Researcher: The target is the DNA mismatch repair protein MutS from Bacteroidota, possibly a single domain of it: MAKLKLDLHEIFNKSKELERSLNEIFQEAIDCKIDTIEIIHGKGTGQLKKRVLRFLQQPDIKNKYHRIDKDSKNFGRLFVYFKF

The starting binder is a nanobody: QVQLQESGGGLVQAGGSLTLSCAVSGLTDSKNVMGWFRQAPGKEREFVAAIGPSGRNAYYTDSVKGRFTISRDNAKNTVFLQMNSLKPEDTAVYYCAATDYYSVIGRARESNYDYWGQGTQVTVSS

Structure prediction before any mutation:
């Protein structure tokens, strides 16, 4: 099973770069039919996680993936699964 | 099992062009971020360029923007670095590298790359 890993922990107050990174990795996964994206957002205040979840709930984005797994054992990351 | 093999290095006059190739074996899909790094004598190895798995997203260090182009052919598992308008300061050993890690900020950090080639010498004479 192929997987891409996106580590966002170095993105502080850079909302445009966050959105660009998320769009780029979605484009990469879909173009290459990669089944899984691991998004590492960190634990911090939860603001980065909240912004990632908001991105994933957009209708245009939600229609592209199958499901999300909020890792209950590691709250600093989540997984997006595709069904090709 | 993963092997990266650079080729295409050599001696070239300033203002000239050269194309580096990196043959990838042991990676049978296009899921890897590929990069080029270089190391001049007495200097630390530095980032040159990186390209995402699809070949659509490319990134460059400032000193090579407009002169170098990274590309990939996923059917041949090969990565290229087209170097134009070469300058003596481009003289270095050039390394191909690969990683499954994708990050806009971390793409230039050599510690994020898991697989490395042996390097190919590029020498630009004045």
């Amino acid at each position: 099973m192929a997987k891409l890993k996106l580590d966002l922990h170095e993105i502080f107050n850079k909302s445009k770069e966050l959105e660009r990174s998320l769009n780029e990795i979605f484009q990469e996964a879909i173009d290459c039919k990669i089944d899984t994206i691991e998004i590492i957002h960190g634990k911090g205040t939860g603001q980065l996680k909240k912004r990632v979840l908001r991105f994933l709930q957009q209708p245009d984005i939600k229609n592209k993936y199958h499901r999300i797994d909020k890792d209950s054992k590691n709250f600093g990351r989540l997984f997006v699964y595709f069904k090709f | 099992q993963v092997q990266l093999q650079e080729s295409g290095g050599g001696l070239v006059q300033a203002g000239g062009s050269l194309t580096l190739s990196c043959a990838v074996s042991g990676l049978t899909d296009s899921k890897n971020v590929m990069g080029w790094f270089r190391q001049a004598p007495g200097k630390e190895r530095e980032f040159v360029a990186a390209i995402g798995p699809s070949g659509r997203n490319a990134y460059y260090t400032d000193s090579v923007k407009g002169r170098f182009t990274i590309s990939r052919d996923n059917a041949k598992n090969t990565v290229f670095l087209q170097m134009n308008s070469l300058k003596p300061e481009d003289t270095a050993v050039y390394y191909c590298a690969a990683t499954d890690y994708y990050s806009v900020i971390g793409r230039a950090r050599e510690s994020n790359y898991d697989y490395w080639g042996q390097g190919t010498q590029v020498t630009v004479s004045s």

Where do they meet?

Modeller: The target offers a helix bearing the acidic Glu24, Glu28 and Asp31, a strand around Lys5, and nearby loops. The binder's CDR2 faces the acids, CDR3 reaches both strand and helix, and Lys31 in CDR1 rests against the target's Ala2 and Ile34. Numbering is sequential along each chain, without an antibody scheme. All structures and outcomes here are computed, not measured. Each candidate is compared with the template, the best design so far.

Researcher: What does P53F do in the binder's CDR2?

Modeller: It ranks worse. Pro53 packs against the target's Glu28, while the phenylalanine version has no reliable placement. The larger ring may crowd the helix, or the loop may need proline's rigidity.

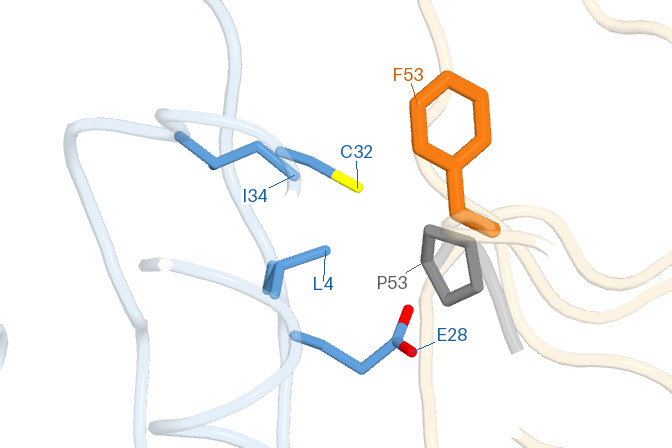
P53F near the target's Glu28 and Cys32, with the old side chain gray, the new one orange and target residues blue. Only one of the repeated predictions is pictured each time, with dashes for its possible hydrogen bonds; some don't hold up in repeat predictions, and the text doesn't count them.

Researcher: And R109K, in CDR3?

Modeller: The ranking is essentially unchanged. Lysine keeps the positive charge and the salt bridge to the target's Glu10. The template stays.

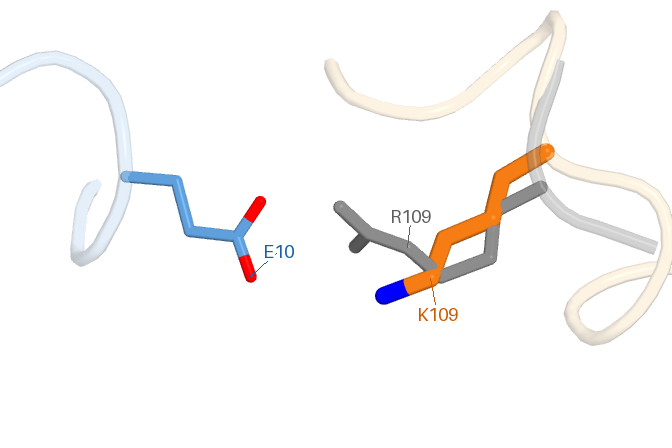
R109K beside the target's Glu10.

Researcher: How does S54Y fare in CDR2?

Modeller: It ranks far worse. Ser54 hydrogen-bonds to the target's Glu28 through both backbone and side chain. Tyrosine's hydroxyl sits much farther out, probably beyond that arrangement, and the binding position becomes uncertain.

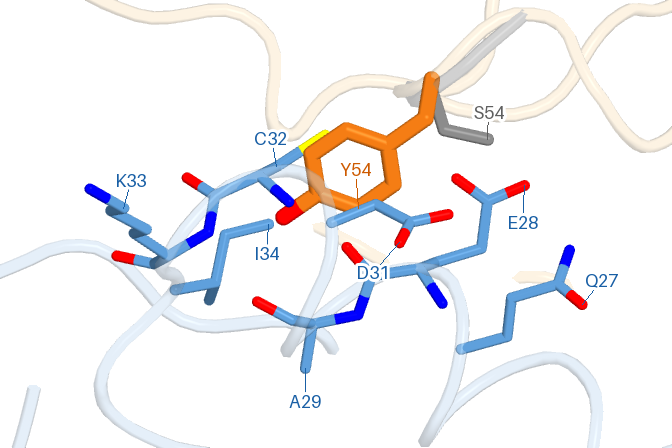
S54Y overlaid on the template's pose, near the target's Glu28 and Asp31.

Researcher: What about T99M, Y101P and R109L together in CDR3?

Modeller: The candidate underperforms badly in silico. Thr99 has no consistent contact, but Tyr101 lies against the target's Lys5 and Asp7, hydrogen-bonding to the latter, and Arg109 pairs with Glu10. The replacements cannot supply those polar bonds. No dependable complex emerges, and the blame cannot be divided.

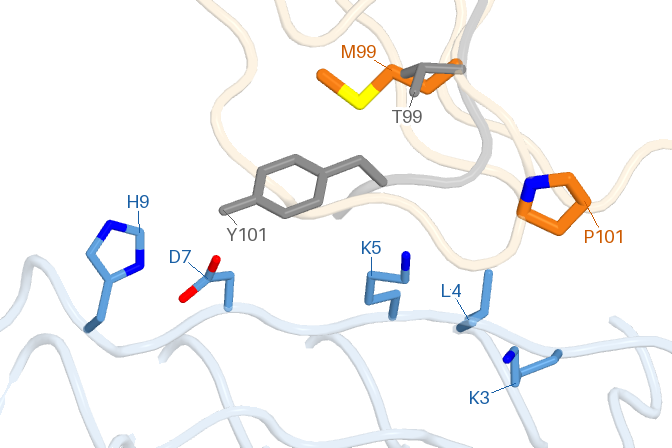
Y101P and T99M overlaid on the template's pose, near the target's Lys5 and Asp7.

Researcher: Take S54K, N57S and Y59M in CDR2.

Modeller: The modelled interaction gets much weaker. In the template, Ser54 and Asn57 hydrogen-bond to the target's Glu28, and Tyr59 to Glu24. With all three altered, the binder finds no clear position, so lysine's complementary charge seems no substitute for that network.

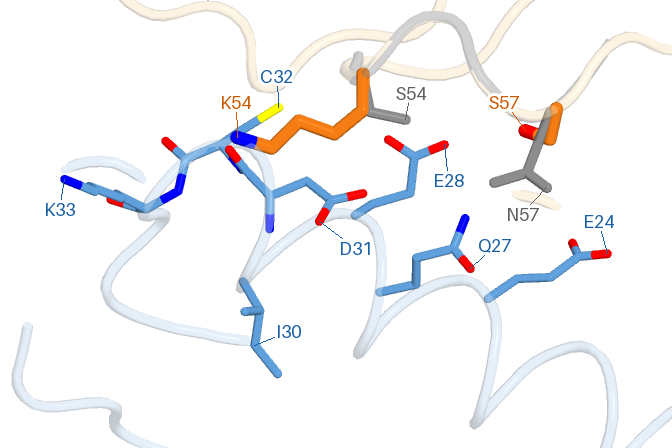
S54K and N57S overlaid on the template's pose, near the target's Glu24 and Glu28.

Researcher: And G52Y and R56Y in CDR2, with Y102D in CDR3?

Modeller: This ranks far worse, with no trustworthy placement. Gly52 only grazes the target's Glu28, and Arg56 forms a salt bridge with Asp31. Tyr102 bonds backbone to backbone with Lys5, hydrogen-bonds to Glu24, and packs on Glu24, Ile25 and Glu28. Added bulk, a lost positive charge and an aspartate among acids could each contribute.

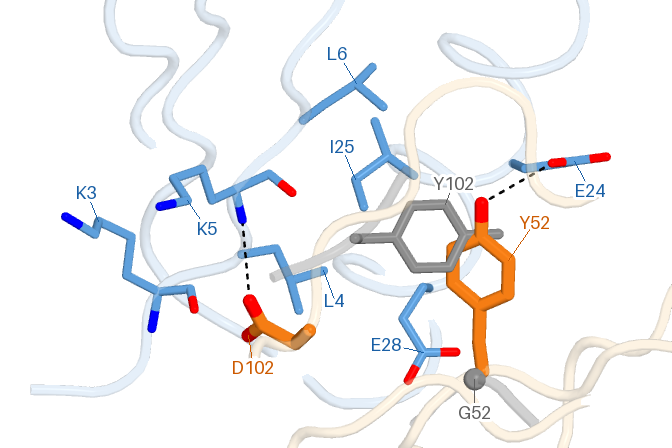
Y102D and G52Y near the target's Lys5, Glu24, Ile25 and Glu28.

Researcher: What happens with R56Q alone?

Modeller: It underperforms the template in silico. Arg56 lies along the target's Gln27 while pairing with Asp31. Glutamine is shorter and neutral, which may explain why the docking becomes uncertain.

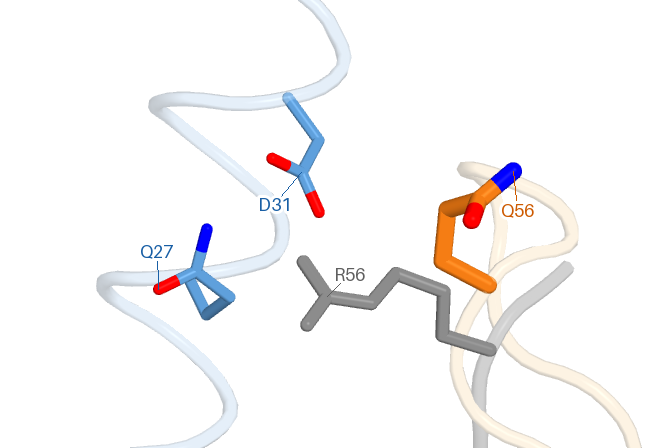
R56Q beside the target's Gln27 and Asp31.

Researcher: Back in CDR2, S54G?

Modeller: The modelled interaction weakens. Glycine lacks the hydroxyl that bonds to the target's Glu28 and adds flexibility. The binder has no firm placement, so bulk alone seems not to explain this position's sensitivity.

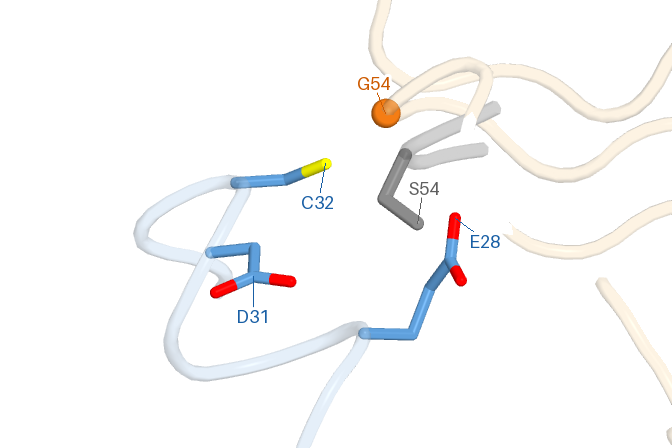
S54G near the target's Glu28, Asp31 and Cys32.

Researcher: How about R109L by itself?

Modeller: It ranks about level, and the template stays. Leucine gives up the salt bridge and merely brushes the target's Glu10. That bridge apparently adds little, as is common for pairs exposed to water.

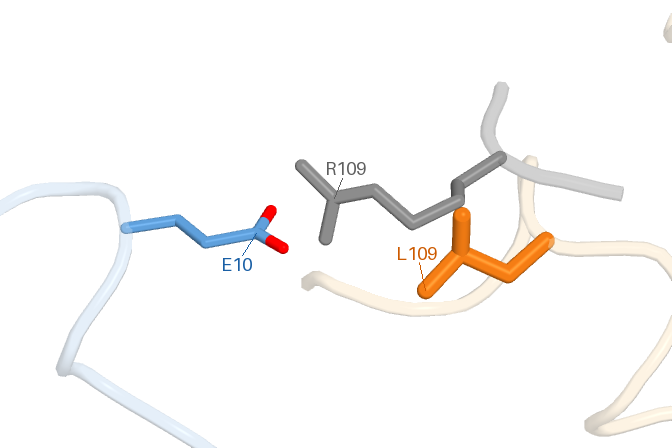
R109L beside the target's Glu10.

Researcher: What does Y102H do in CDR3?

Modeller: It ranks far worse, and no convincing complex forms. Tyr102 spans the target's strand at Lys5 and its helix around Ile25. Histidine is smaller and more polar, and may suit that partly hydrophobic spot poorly.

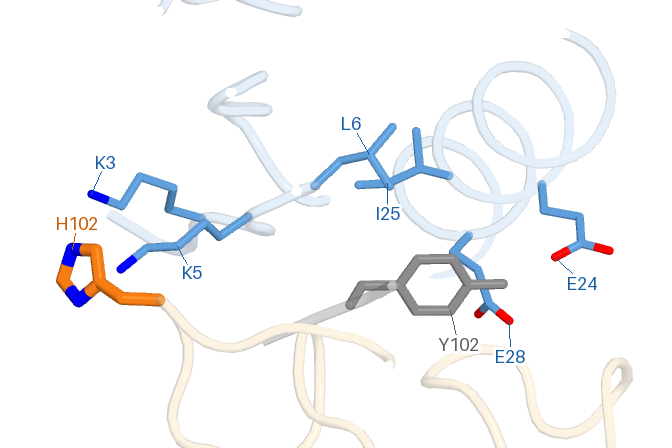
Y102H overlaid on the template's pose, near the target's Lys5, Glu24 and Ile25.

Researcher: Consider R56M and N57K in CDR2, with R109N in CDR3.

Modeller: In silico, this underperforms by a wide margin, with no settled position. The changes remove the side chains that bond to the target's Asp31, Glu28 and Glu10, respectively. Since position 109 tolerates other substitutions, the CDR2 pair is the likelier cause.

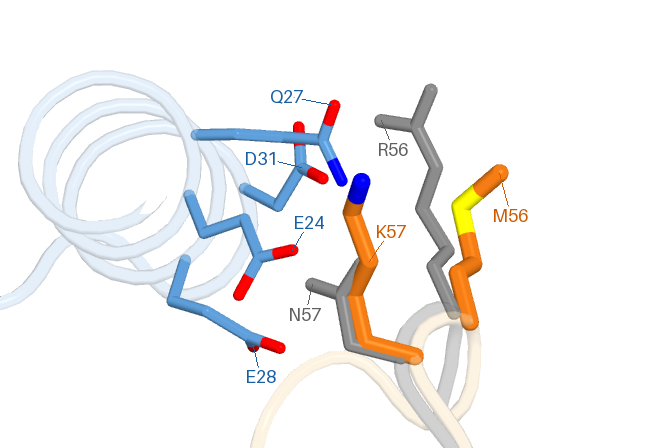
N57K and R56M overlaid on the template's pose, near the target's Glu28 and Asp31.

Researcher: And S54A?

Modeller: It ranks worse, with an uncertain pose. Alanine is nearly serine's size but has no hydroxyl for the target's Glu28. Together with glycine and tyrosine, this suggests a need for a short hydrogen-bond donor.

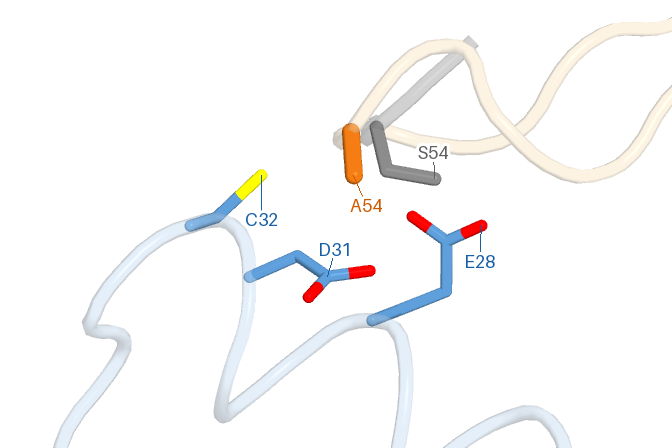
S54A near the target's Glu28, Asp31 and Cys32.

Researcher: What about I105P in CDR3?

Modeller: It ranks far better and becomes the template. Ile105 packs against the target's Glu10 and Ile11, whereas Pro105 only skims Arg20 and Ser21, and the binder's Val104 leaves Ser21. The gains appear elsewhere: the binder's Lys31 hydrogen-bonds to the backbone of the target's Lys33, and Pro53 gains packing on Cys32 and Ile34. Proline restricts the backbone, so it may shape CDR3 in a way that seats the other loops better.

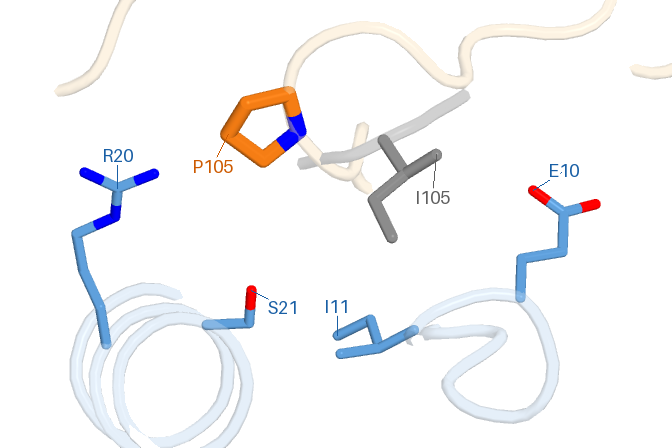
I105P with the target's Glu10, Ile11, Arg20 and Ser21.

Researcher: On that template, what does K31S do in CDR1?

Modeller: The modelled interaction becomes much weaker. Lys31 packs on the target's Ala2 and Ile34 and bonds to the Lys33 backbone, while serine only grazes Lys3, Leu4 and Ile34. The binder shifts, and Pro53 loses Leu4, Cys32 and Ile34. New contacts, from Pro105 to the target's Ile11 and a salt bridge from Arg107 to Glu24, do not compensate. Lysine's reach probably anchors this edge.

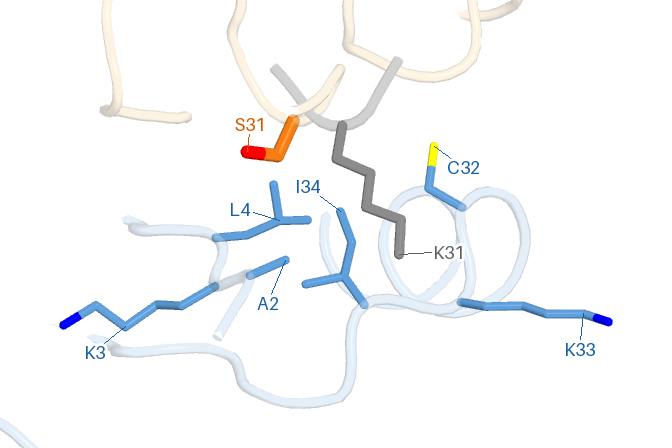
K31S near the target's Ala2, Lys33 and Ile34.

Researcher: And Y101P on its own?

Modeller: It ranks far worse, without a reliable pose. Tyr101 rests on the target's Lys5. Proline removes the aromatic ring and may also distort the backbone where neighbouring Leu or Tyr-sized residues must reach the target, here right beside Tyr102's bond to the strand.

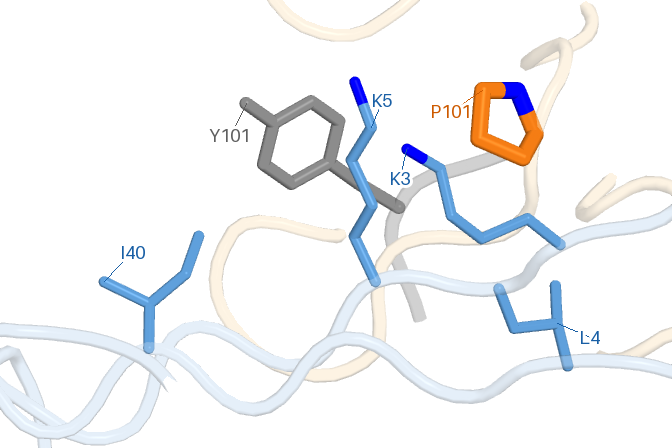
Y101P overlaid on the template's pose, near the target's Lys5 and Ile40.

Researcher: What about G52L and N57E in CDR2, plus R109L?

Modeller: The candidate heavily underperforms in silico. Leu52 packs on the target's Glu28, but Glu57 loses asparagine's hydrogen bond to it and puts a negative charge near Glu24. Leu109 lets go of Glu10, Pro53 loses Cys32, and Tyr102 loses Glu28. Repulsion and crowding are plausible causes, since R109L alone is neutral on the starting design.

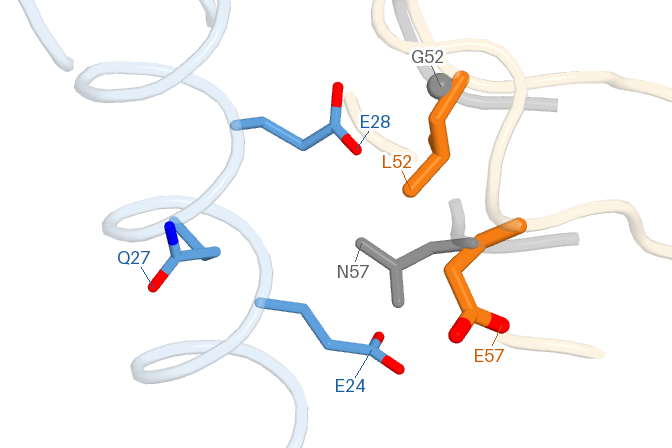
N57E and G52L near the target's Glu24, Gln27 and Glu28.

Researcher: How do Y102L, V104P and S111E fare together in CDR3?

Modeller: They outperform the template in silico, and all three are carried forward. Leu102 keeps the backbone bond to the target's Lys5 and the packing on Glu24 and Ile25, while giving up Leu6, Glu28 and the hydrogen bond to Glu24. Pro104 packs on Leu6, where valine touches Ile11. Position 111 has no lasting contact either way. Hydrophobic packing and a stiffer loop may help, but no single change can take the credit.

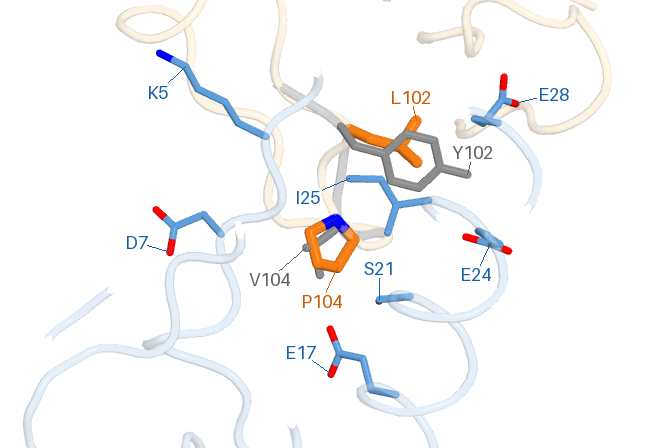
Y102L and V104P near the target's Lys5, Ser21, Glu24 and Ile25.

Researcher: And K31S on this template?

Modeller: It ranks worse. Serine keeps the target's Ile34 but loses Ala2 and the bond to the Lys33 backbone. In CDR3, Ser103 gains contacts with Leu6 and Asp7, while Pro104 leaves Leu6 and Arg107 loses its hydrogen bond to the Glu10 backbone. Again, the longer side chain seems to steady the whole binder.

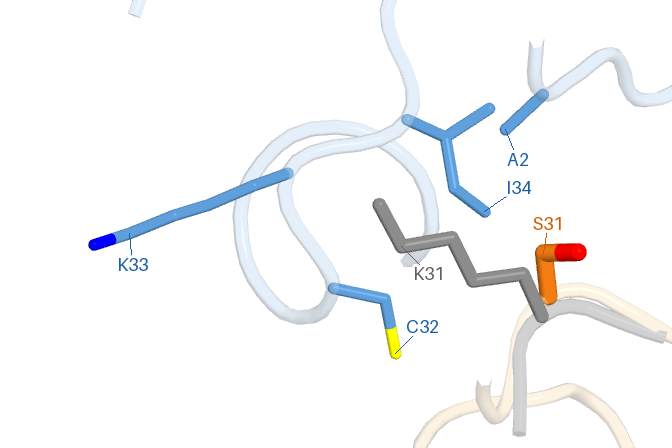
K31S beside the target's Ala2, Cys32, Lys33 and Ile34.

Researcher: What about S54D in CDR2, with D100Y and Y101V in CDR3?

Modeller: The modelled interaction gets far weaker, and the placement is unreliable. In the template, Ser54 bonds to the target's Glu28, Asp100 pairs backbones with Lys5, and Tyr101 covers Lys5, Asp7 and Ile40. Aspartate at 54 could repel Glu28, and the other changes may disturb the fit along the strand, but their effects cannot be separated.

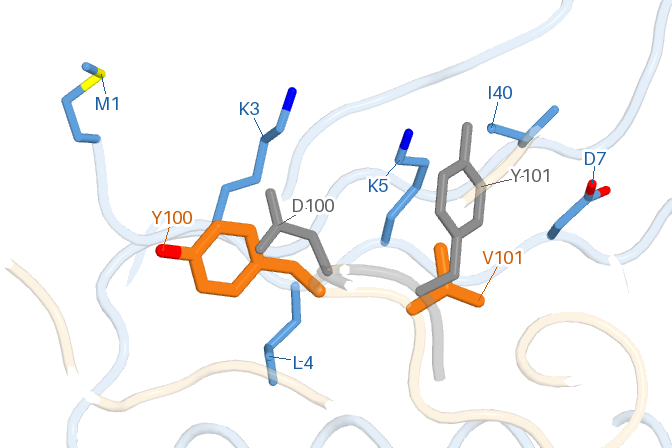
D100Y and Y101V near the target's Lys5, Asp7 and Ile40.

Researcher: Which design is best overall?

Modeller: The one carrying Y102L, V104P, I105P and S111E. It ranks far better than the start, and its predicted interface is confident: QVQLQESGGGLVQAGGSLTLSCAVSGLTDSKNVMGWFRQAPGKEREFVAAIGPSGRNAYYTDSVKGRFTISRDNAKNTVFLQMNSLKPEDTAVYYCAATDYLSPPGRAREENYDYWGQGTQVTVSS

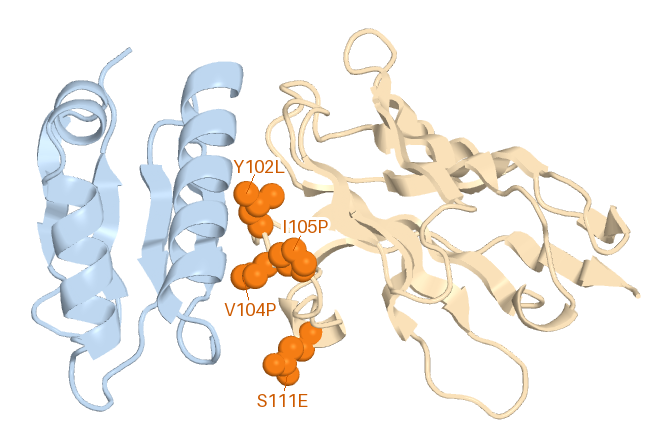
The final complex, with the target pale blue, the binder pale orange and the side chains that differ from the start as orange spheres.

Researcher: What does this target want from a binder?

Modeller: Against the acidic helix, the predictions favor well-placed hydrogen-bond donors and a positive charge: the binder's Ser54 and Asn57 for the target's Glu28, Tyr59 for Glu24, and Arg56 for Asp31. Single changes support Ser54, Arg56 and the compact Pro53, while Asn57 and Tyr59 are changed only in combinations. At the edge, the binder's long Lys31 is preferred for reaching the target's Lys33 backbone and Ile34.

Along the strand, they favor backbone pairing from the binder's Asp100 and position 102 to the target's Lys5, with Tyr101 lying over it. Position 102 suits leucine or tyrosine against the target's Ile25. Pro105 gives the clearest predicted gain, probably through loop shape, and Pro104 belongs to a favorable combination. In the final model, the binder's Arg107 also contacts the target's Glu10 and Ile11 and forms a salt bridge with Glu17, whereas position 109 appears tolerant.

The predictions argue against bulk at binder positions 53 and 54, losing the hydroxyl at 54, serine at 31, glutamine at 56, proline at 101 and histidine at 102. Negative charges facing the acidic helix also look unfavorable, though that evidence comes only from combined changes.